Biochemist: The target is a bacterial protein annotated as a large polyvalent protein associated domain-containing protein, with this sequence: MTQEISMGVQAQIAEIVQQFNETAFRYSMCRYVPRFEGAYLYLDRHDQGRVDPIVRLRWTGDMAGWECEIFRYSSERYESGESLFPESALIDGTVEGAMQAGLQAYPI

The starting design is a helical minibinder of 84 residues: MDEEARAILEEFRRRFEEYEEKADSHEAQSEILRELIAEYSEIRESAEKEGKLELVRQLDFILQDLARELVAIRAAREAEEAAR

Backbone model:
């Protein structure tokens, strides 16, 4: 059963992403830009018109229960964040953790 | 990105698909990954000298993935040997 991401959740995510962009990317031209498709939140990295997929999160009904996948450029597929970073403290079910994991996977 | 750069990335994809299909031991995986890293690092450096910035960016993503996978395969091999 696929749950869609509500407008209320989308608004919370917009605030979280804005905070991350204003801190972790403060001195960078990079920004995450959220995109919502069904149960999925895509966080693409935008850099002066370039758009690179980085992470995708599946909504499970809980702001601390997001399932994190990271885009693997060698295969052009999203793959489990836990598979790529076993036992990572960053993959903690939150959007914030996923954005940090994406930065660890593909440093700017 | 020009057609030559796209051909380079397409050839990489073909080789990586072959790796995914045919590499069936940690030794074979490591050997193929090291070869891919070496070859595409050289191509990346050439691309940088020629100012092919988009190709460099794509190859940097790819090379980061390959390096990460090689580390993971080494760890898996060590775990397999320790289990014997």
């Amino acid at each position: 059963m696929t749950q869609e991401i509500s407008m209320g959740v989308q608004a919370q995510i917009a605030e979280i992403v804005q905070q991350f962009n204003e801190t972790a990317f403060r001195y960078s031209m990079c920004r995450y830009v959220p995109r919502f498709e069904g149960a999925y939140l895509y966080l693409d990295r935008h850099d002066q018109g370039r758009v690179d997929p980085i992470v995708r999160l599946r909504w499970t009904g809980d702001m601390a229960g997001w399932e994190c996948e990271i885009f693997r450029y060698s295969s052009e597929r999203y793959e489990s964040g836990e598979s790529l970073f076993p036992e990572s403290a960053l993959i903690d079910g939150t959007v914030e953790g996923a954005m940090q994991a994406g930065l660890q996977a593909y440093p700017i | 990105m020009d057609e030559e750069a796209r051909a380079i990335l397409e050839e990489f994809r073909r080789r990586f698909e072959e790796y995914e299909e045919k590499a069936d031991s940690h030794e074979a995986q490591s050997e193929i990954l090291r070869e891919l890293i070496a070859e595409y690092s050289e191509i990346r450096e050439s691309a940088e000298k020629e100012g092919k910035l988009e190709l460099v960016r794509q190859l940097d993503f790819i090379l980061q993935d390959l390096a990460r996978e090689l580390v993971a395969i080494r760890a898996a091999r060590e775990a397999e040997e320790a289990a014997r």

Where do they meet?

Structural biologist: The binder's helices 1 and 3 lie against the target's loop of Tyr73, Ser74 and Ser75. Charged strand residues surround it, including Arg45, Arg50, Asp52, Arg72, Glu76 and Arg77, with Phe85, Ala105 and Tyr106 nearby. The structures, and every verdict on whether a swap helps, hurts or changes nothing, come from computation rather than measurement.

Biochemist: What does F12P do in the binder's helix 1?

Structural biologist: Phe12 rests against the target's Ser74. With the swap, predicted affinity falls sharply. Pro12 makes no lasting contact, and since proline lacks the amide hydrogen a helix needs, it probably disturbs helix 1 too.

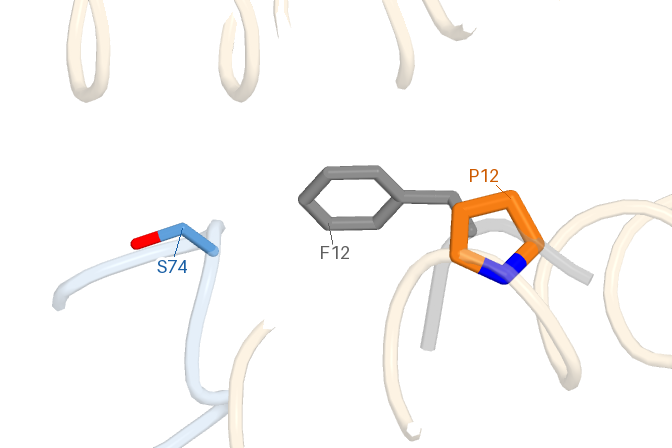
F12P beside the target's Ser74, with the old side chain in gray, the new one in orange and target residues in blue. Here and below, any dashes link polar atoms that lie close in one sampled model; only those that persist from model to model count as bonds in the text.

Biochemist: And I62Q, in helix 3?

Structural biologist: Ile62 packs against the target's Tyr73. The mutant is expected to reduce affinity. Gln62 still reaches Tyr73, but the binder's Phe12 leaves Ser74 and its Glu20 trades the target's Arg77 for Arg72. A polar amide may suit the aromatic ring less well than a hydrocarbon does.

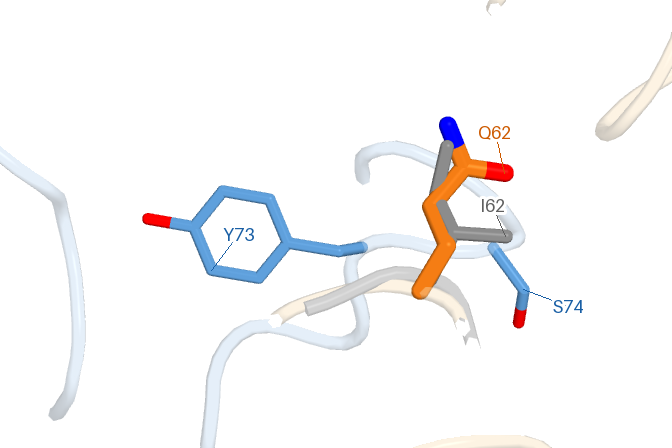
I62Q with the target's Tyr73 and Ser74.

Biochemist: What about R13H?

Structural biologist: Arg13 lies against the target's Glu76 and forms a salt bridge with it. This swap is predicted to stabilize the complex, so it becomes the best design so far. His13 still touches Glu76 and hydrogen bonds to the backbone of the target's Tyr73. A compact side chain gripping the backbone may be worth more than a flexible ion pair.

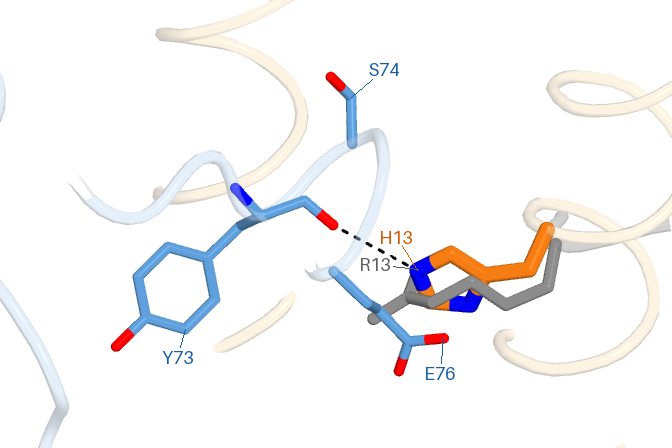
R13H with the target's Tyr73, Ser74 and Glu76.

Biochemist: Suppose F16Y+F61Y+E69D goes on top of that.

Structural biologist: Phe16 covers the target's Ser74 and Ser75, Phe61 sits against Asp52, Tyr73 and Tyr106, and Glu69 pairs with Arg72. Predicted affinity rises, and all three swaps are carried forward. Those contacts survive, while Tyr16 adds a hydrogen bond to the target's Arg72 and Tyr61 bonds to Arg45 and Asp52. The binder's Asp65 also gains a salt bridge with Arg72. The richer polar network may help, but this mutant cannot tell us which swap matters.

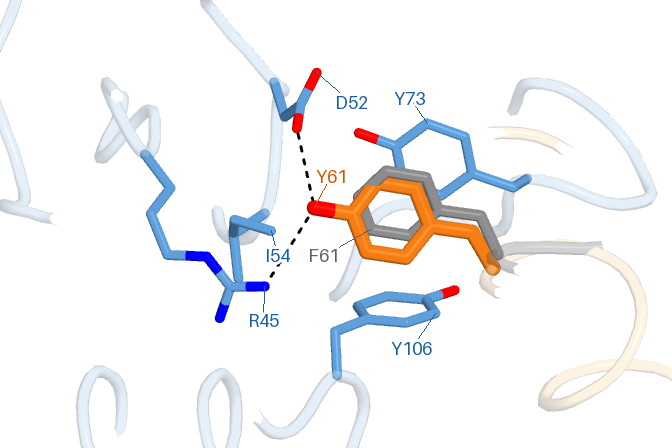
F61Y with the target's Arg45, Asp52, Ile54, Tyr73 and Tyr106.

Biochemist: How does D65Y fare?

Structural biologist: Asp65 hydrogen bonds to the backbone of the target's Tyr73 and Ser74 and to Tyr106, besides pairing with Arg72. The swap is predicted to diminish binding severely. No reliable bound arrangement emerges, so I can't describe new contacts. A bulky, neutral ring presumably cannot replace a small carboxylate among so many close partners.

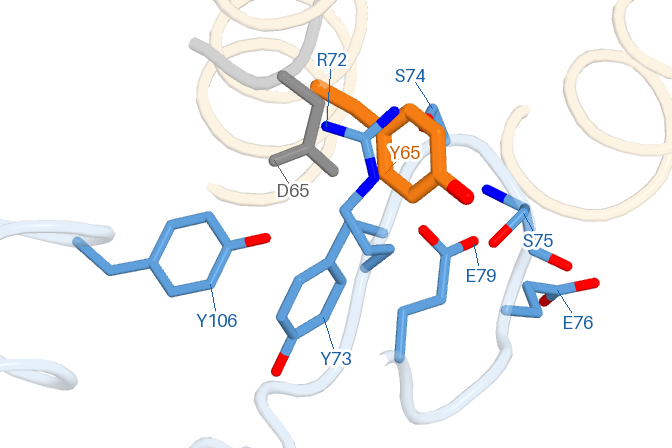
D65Y laid onto the earlier design's pose, with the target's Arg72 to Glu76, Glu79 and Tyr106.

Biochemist: Back in helix 1, what happens with Y16S+E20P?

Structural biologist: Tyr16 bonds to the target's Arg72 and covers Ser74 and Ser75. Glu20 pairs with Arg77, though it also sits near the like-charged Glu79. The mutant is expected to reduce affinity greatly. Ser16 only grazes Ser74, Pro20 holds nothing, and the binder's Asp65 loses its salt bridge. Lost packing and a proline in the helix could each contribute.

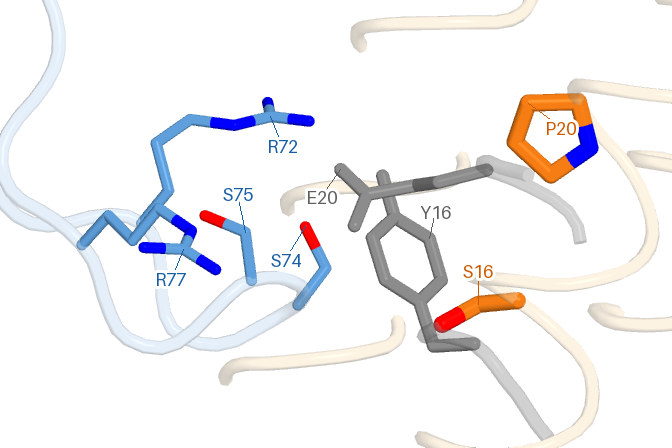
Y16S+E20P with the target's Arg72, Ser74, Ser75 and Arg77.

Biochemist: And H13R+Y61K?

Structural biologist: His13 holds the backbone of the target's Tyr73, while Tyr61 bonds to Arg45 and Asp52 and lies against Tyr73 and Tyr106. Predicted affinity falls. Arg13 regains the Glu76 salt bridge but gives up the backbone bond, undoing an earlier gain. Lys61 pairs with Asp52 and still touches both target tyrosines, yet no longer bonds to Arg45. Its own share of the loss is unclear.

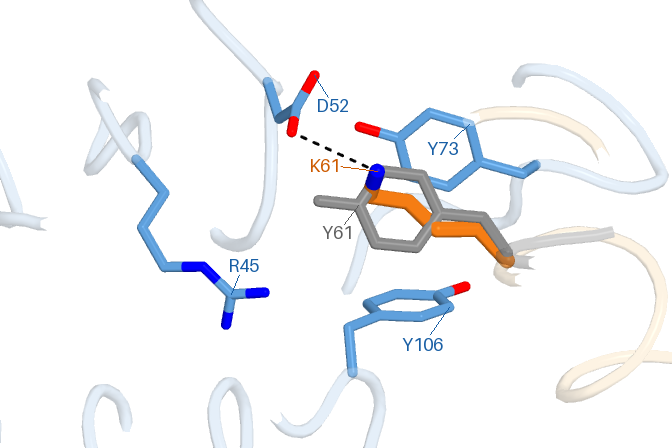
Y61K with the target's Arg45, Asp52, Tyr73 and Tyr106.

Biochemist: What comes of H13F+R57N+D65Q?

Structural biologist: His13 and Asp65 both grip the backbone of the target's loop. Arg57 lies against the target's Arg50 and forms salt bridges with Asp47 and Asp52. The combination is predicted to destabilize the complex, and the binder settles in a different position. Asn57 takes over the bonds to Tyr73, Ser74 and Tyr106 that Asp65 made, Gln65 bonds to Asp52, and Phe13 has no steady partner. That suggests the loop attracts a short polar side chain, even when another position has to supply it.

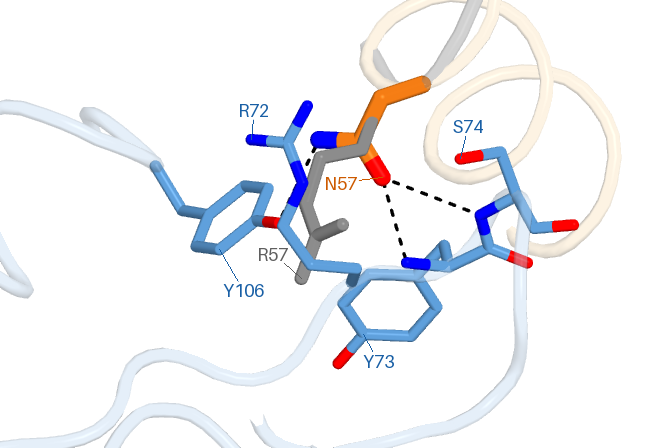
R57N, with the old binder laid onto the new pose, beside the target's Arg72, Tyr73, Ser74 and Tyr106.

Biochemist: How about F12L+E54K?

Structural biologist: Phe12 leans on the target's Ser74, and Glu54 forms a salt bridge with Arg50. Here predicted affinity drops steeply. Neither new side chain keeps a stable contact. Leucine may be too small to reach the loop, and lysine brings positive charge toward an arginine, but the two effects aren't separated.

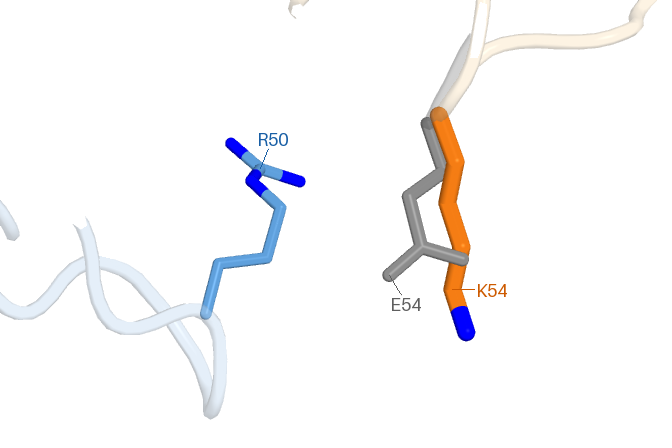
E54K with the target's Arg50.

Biochemist: What do the predictions say about Y16K+Q58N+Y61E?

Structural biologist: Tyr16 covers the target's Ser74 and Ser75, Gln58 touches Tyr73, and Tyr61 spans Arg45, Asp52, Tyr73 and Tyr106. The mutant is predicted to diminish binding drastically, and it has no dependable placement on the target. Both rings are gone, and in the old arrangement Lys16 would approach the target's Arg72 and Glu61 its Asp52. Repulsion may therefore add to the lost packing.

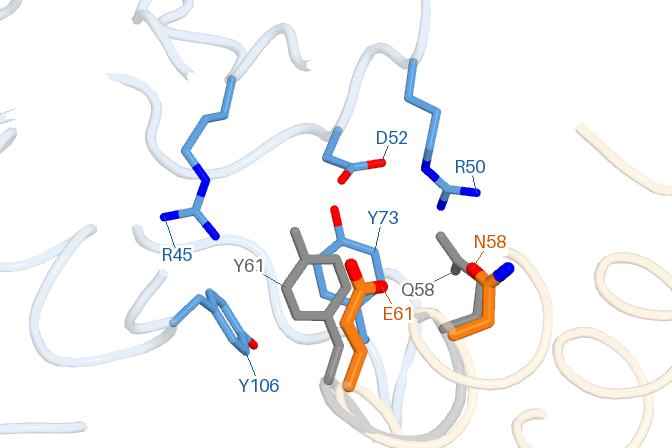
Y61E+Q58N laid onto the earlier design's pose, with the target's Arg45, Arg50, Asp52, Tyr73 and Tyr106.

Biochemist: And Y61F by itself?

Structural biologist: Tyr61 bonds through its hydroxyl to the target's Arg45 and Asp52, with its ring against Tyr73 and Tyr106. Predicted affinity is essentially unchanged, and the best design so far keeps Tyr61. Phe61 packs against the same residues without the hydrogen bonds, so the ring seems to matter more than the hydroxyl. The earlier triple mutant may owe its gain to position 16 or 69.

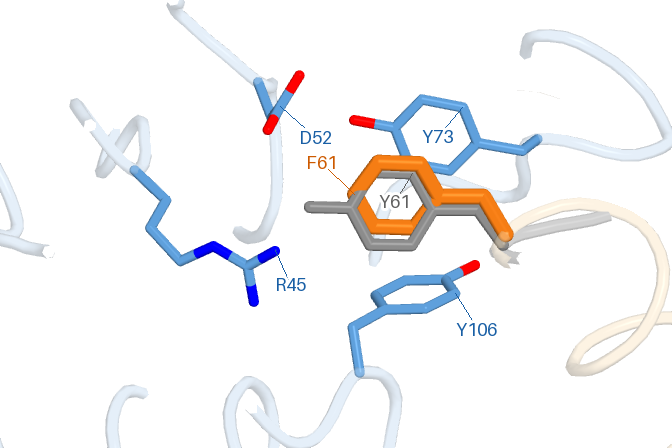
Y61F with the target's Arg45, Asp52, Tyr73 and Tyr106.

Biochemist: Further along helix 3, what does Q64Y+R68D do?

Structural biologist: Gln64 just brushes the target's Ala105, Tyr106 and Pro107. Arg68 touches Phe85 and bonds to the Ala105 backbone, but sits close to the positive Arg72. The pair is expected to enhance affinity, and both swaps join the best design so far. Tyr64 packs against Tyr106 and Pro107. Asp68 keeps the Phe85 contact, losing the Ala105 bond along with the like-charge encounter. Broader packing, relieved repulsion or both could explain the gain.

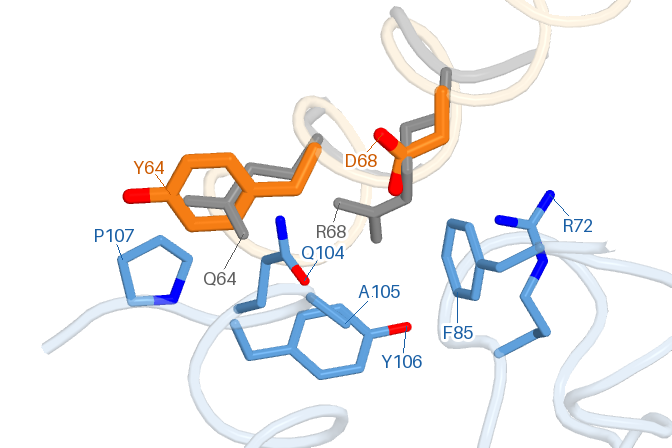
R68D+Q64Y with the target's Arg72, Phe85, Gln104, Ala105, Tyr106 and Pro107.

Biochemist: From there, what about E54S+Q58F+D65E?

Structural biologist: Glu54 now hardly meets the target's Arg50, Gln58 touches Tyr73, and Asp65 ties together Arg72, Tyr73, Ser74 and Tyr106. This mutant is predicted to destabilize the complex badly. Ser54 bonds to Arg50, and Phe58 packs against Arg50 and Tyr73. Glu65 holds the loop and Arg72 but loses Tyr106. Helix 1 also changes partners, with Tyr16 leaving Ser75 and Glu20 leaving Arg77. The longer acid may nudge the binder out of place, though no single swap can be blamed.

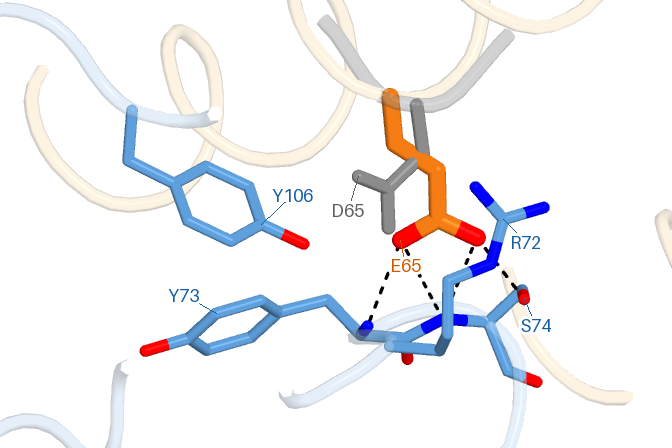
D65E with the target's Arg72, Tyr73, Ser74 and Tyr106.

Biochemist: What happens with R57Q?

Structural biologist: Arg57 pairs with the target's Asp52 and lies against Arg50, despite their shared charge. Predicted affinity falls a long way, and no trustworthy complex is modelled. Glutamine is shorter and neutral, so I infer that the salt bridge and packing outweigh any repulsion from Arg50.

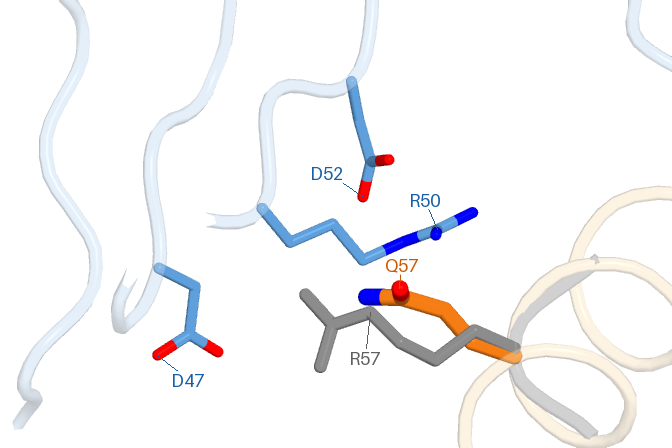
R57Q laid onto the earlier design's pose, with the target's Asp47, Arg50 and Asp52.

Biochemist: And Y16F+R57K+D65Q?

Structural biologist: Tyr16 covers the target's Ser74 and Ser75, Arg57 pairs with Asp52, and Asp65 binds the loop and Arg72. The mutant is expected to reduce affinity heavily, and where it would sit is uncertain. The swaps look conservative, but Gln65 is longer and uncharged, and Lys57 lacks arginine's flat guanidinium group. Either could matter, and Phe16 isn't assessed separately.

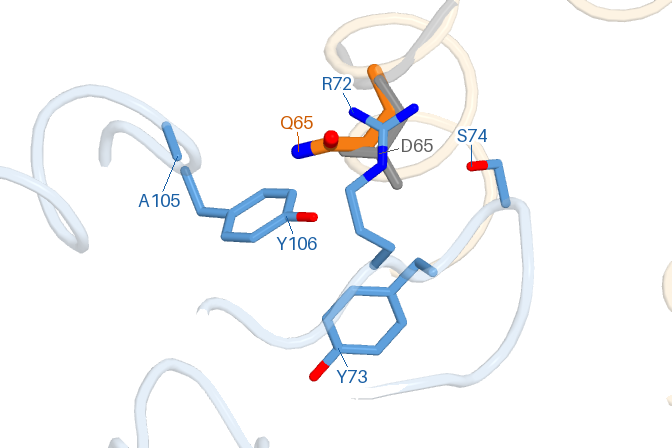
D65Q laid onto the earlier design's pose, with the target's Arg72, Tyr73, Ser74, Ala105 and Tyr106.

Biochemist: How does Y16I do?

Structural biologist: Tyr16 lies across the target's Ser74 and Ser75. The swap is predicted to diminish binding. Ile16 only skims Ser74, and the binder's Glu20 loses its salt bridge with Arg77. Hydrophobicity alone seems insufficient here, where a ring offers more reach and a flatter face.

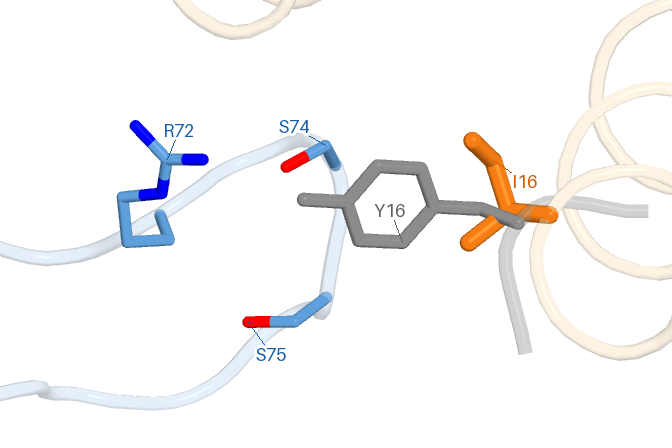
Y16I with the target's Arg72, Ser74 and Ser75.

Biochemist: Which design comes out best overall?

Structural biologist: The one carrying R13H+F16Y+F61Y+Q64Y+R68D+E69D. Its predicted affinity is far above that of the starting design, and its interface is modelled with confidence. Its sequence is: MDEEARAILEEFHRRYEEYEEKADSHEAQSEILRELIAEYSEIRESAEKEGKLELVRQLDYILYDLADDLVAIRAAREAEEAAR

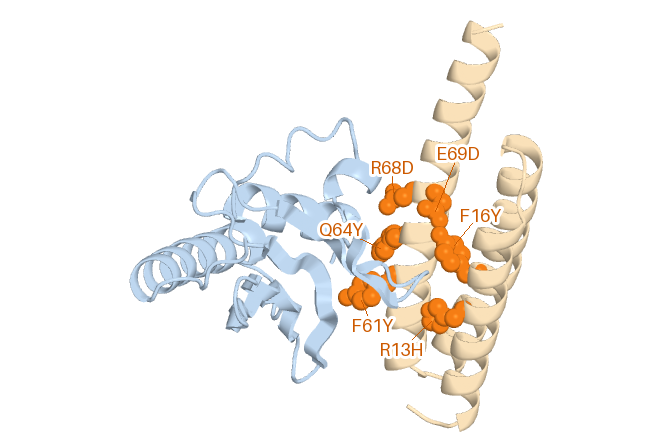
The final complex, with the target in pale blue, the binder in pale orange and side chains that differ from the start as orange spheres.

Biochemist: So what does this target want from a binder?

Structural biologist: The predictions favor a short acid at binder position 65, bonding to the target's Tyr73 and Ser74 backbone, Arg72 and Tyr106, together with an arginine at 57 reaching Asp52. On helix 1, they prefer histidine to arginine at 13, and aromatic rings at 12 and 16 over the loop serines. On helix 3, they favor isoleucine at 62 against Tyr73 and a ring at 61, where phenylalanine and tyrosine serve about equally. Tyr64 against the target's Tyr106 and Pro107, and aspartates at 68 and 69 near Arg72, are supported only as parts of combined swaps.

They argue against proline in helix 1, trading the rings for small or charged side chains, neutralizing Arg57 and enlarging Asp65. Every mutant that replaces Asp65 is predicted to bind less well, even the one that keeps its charge.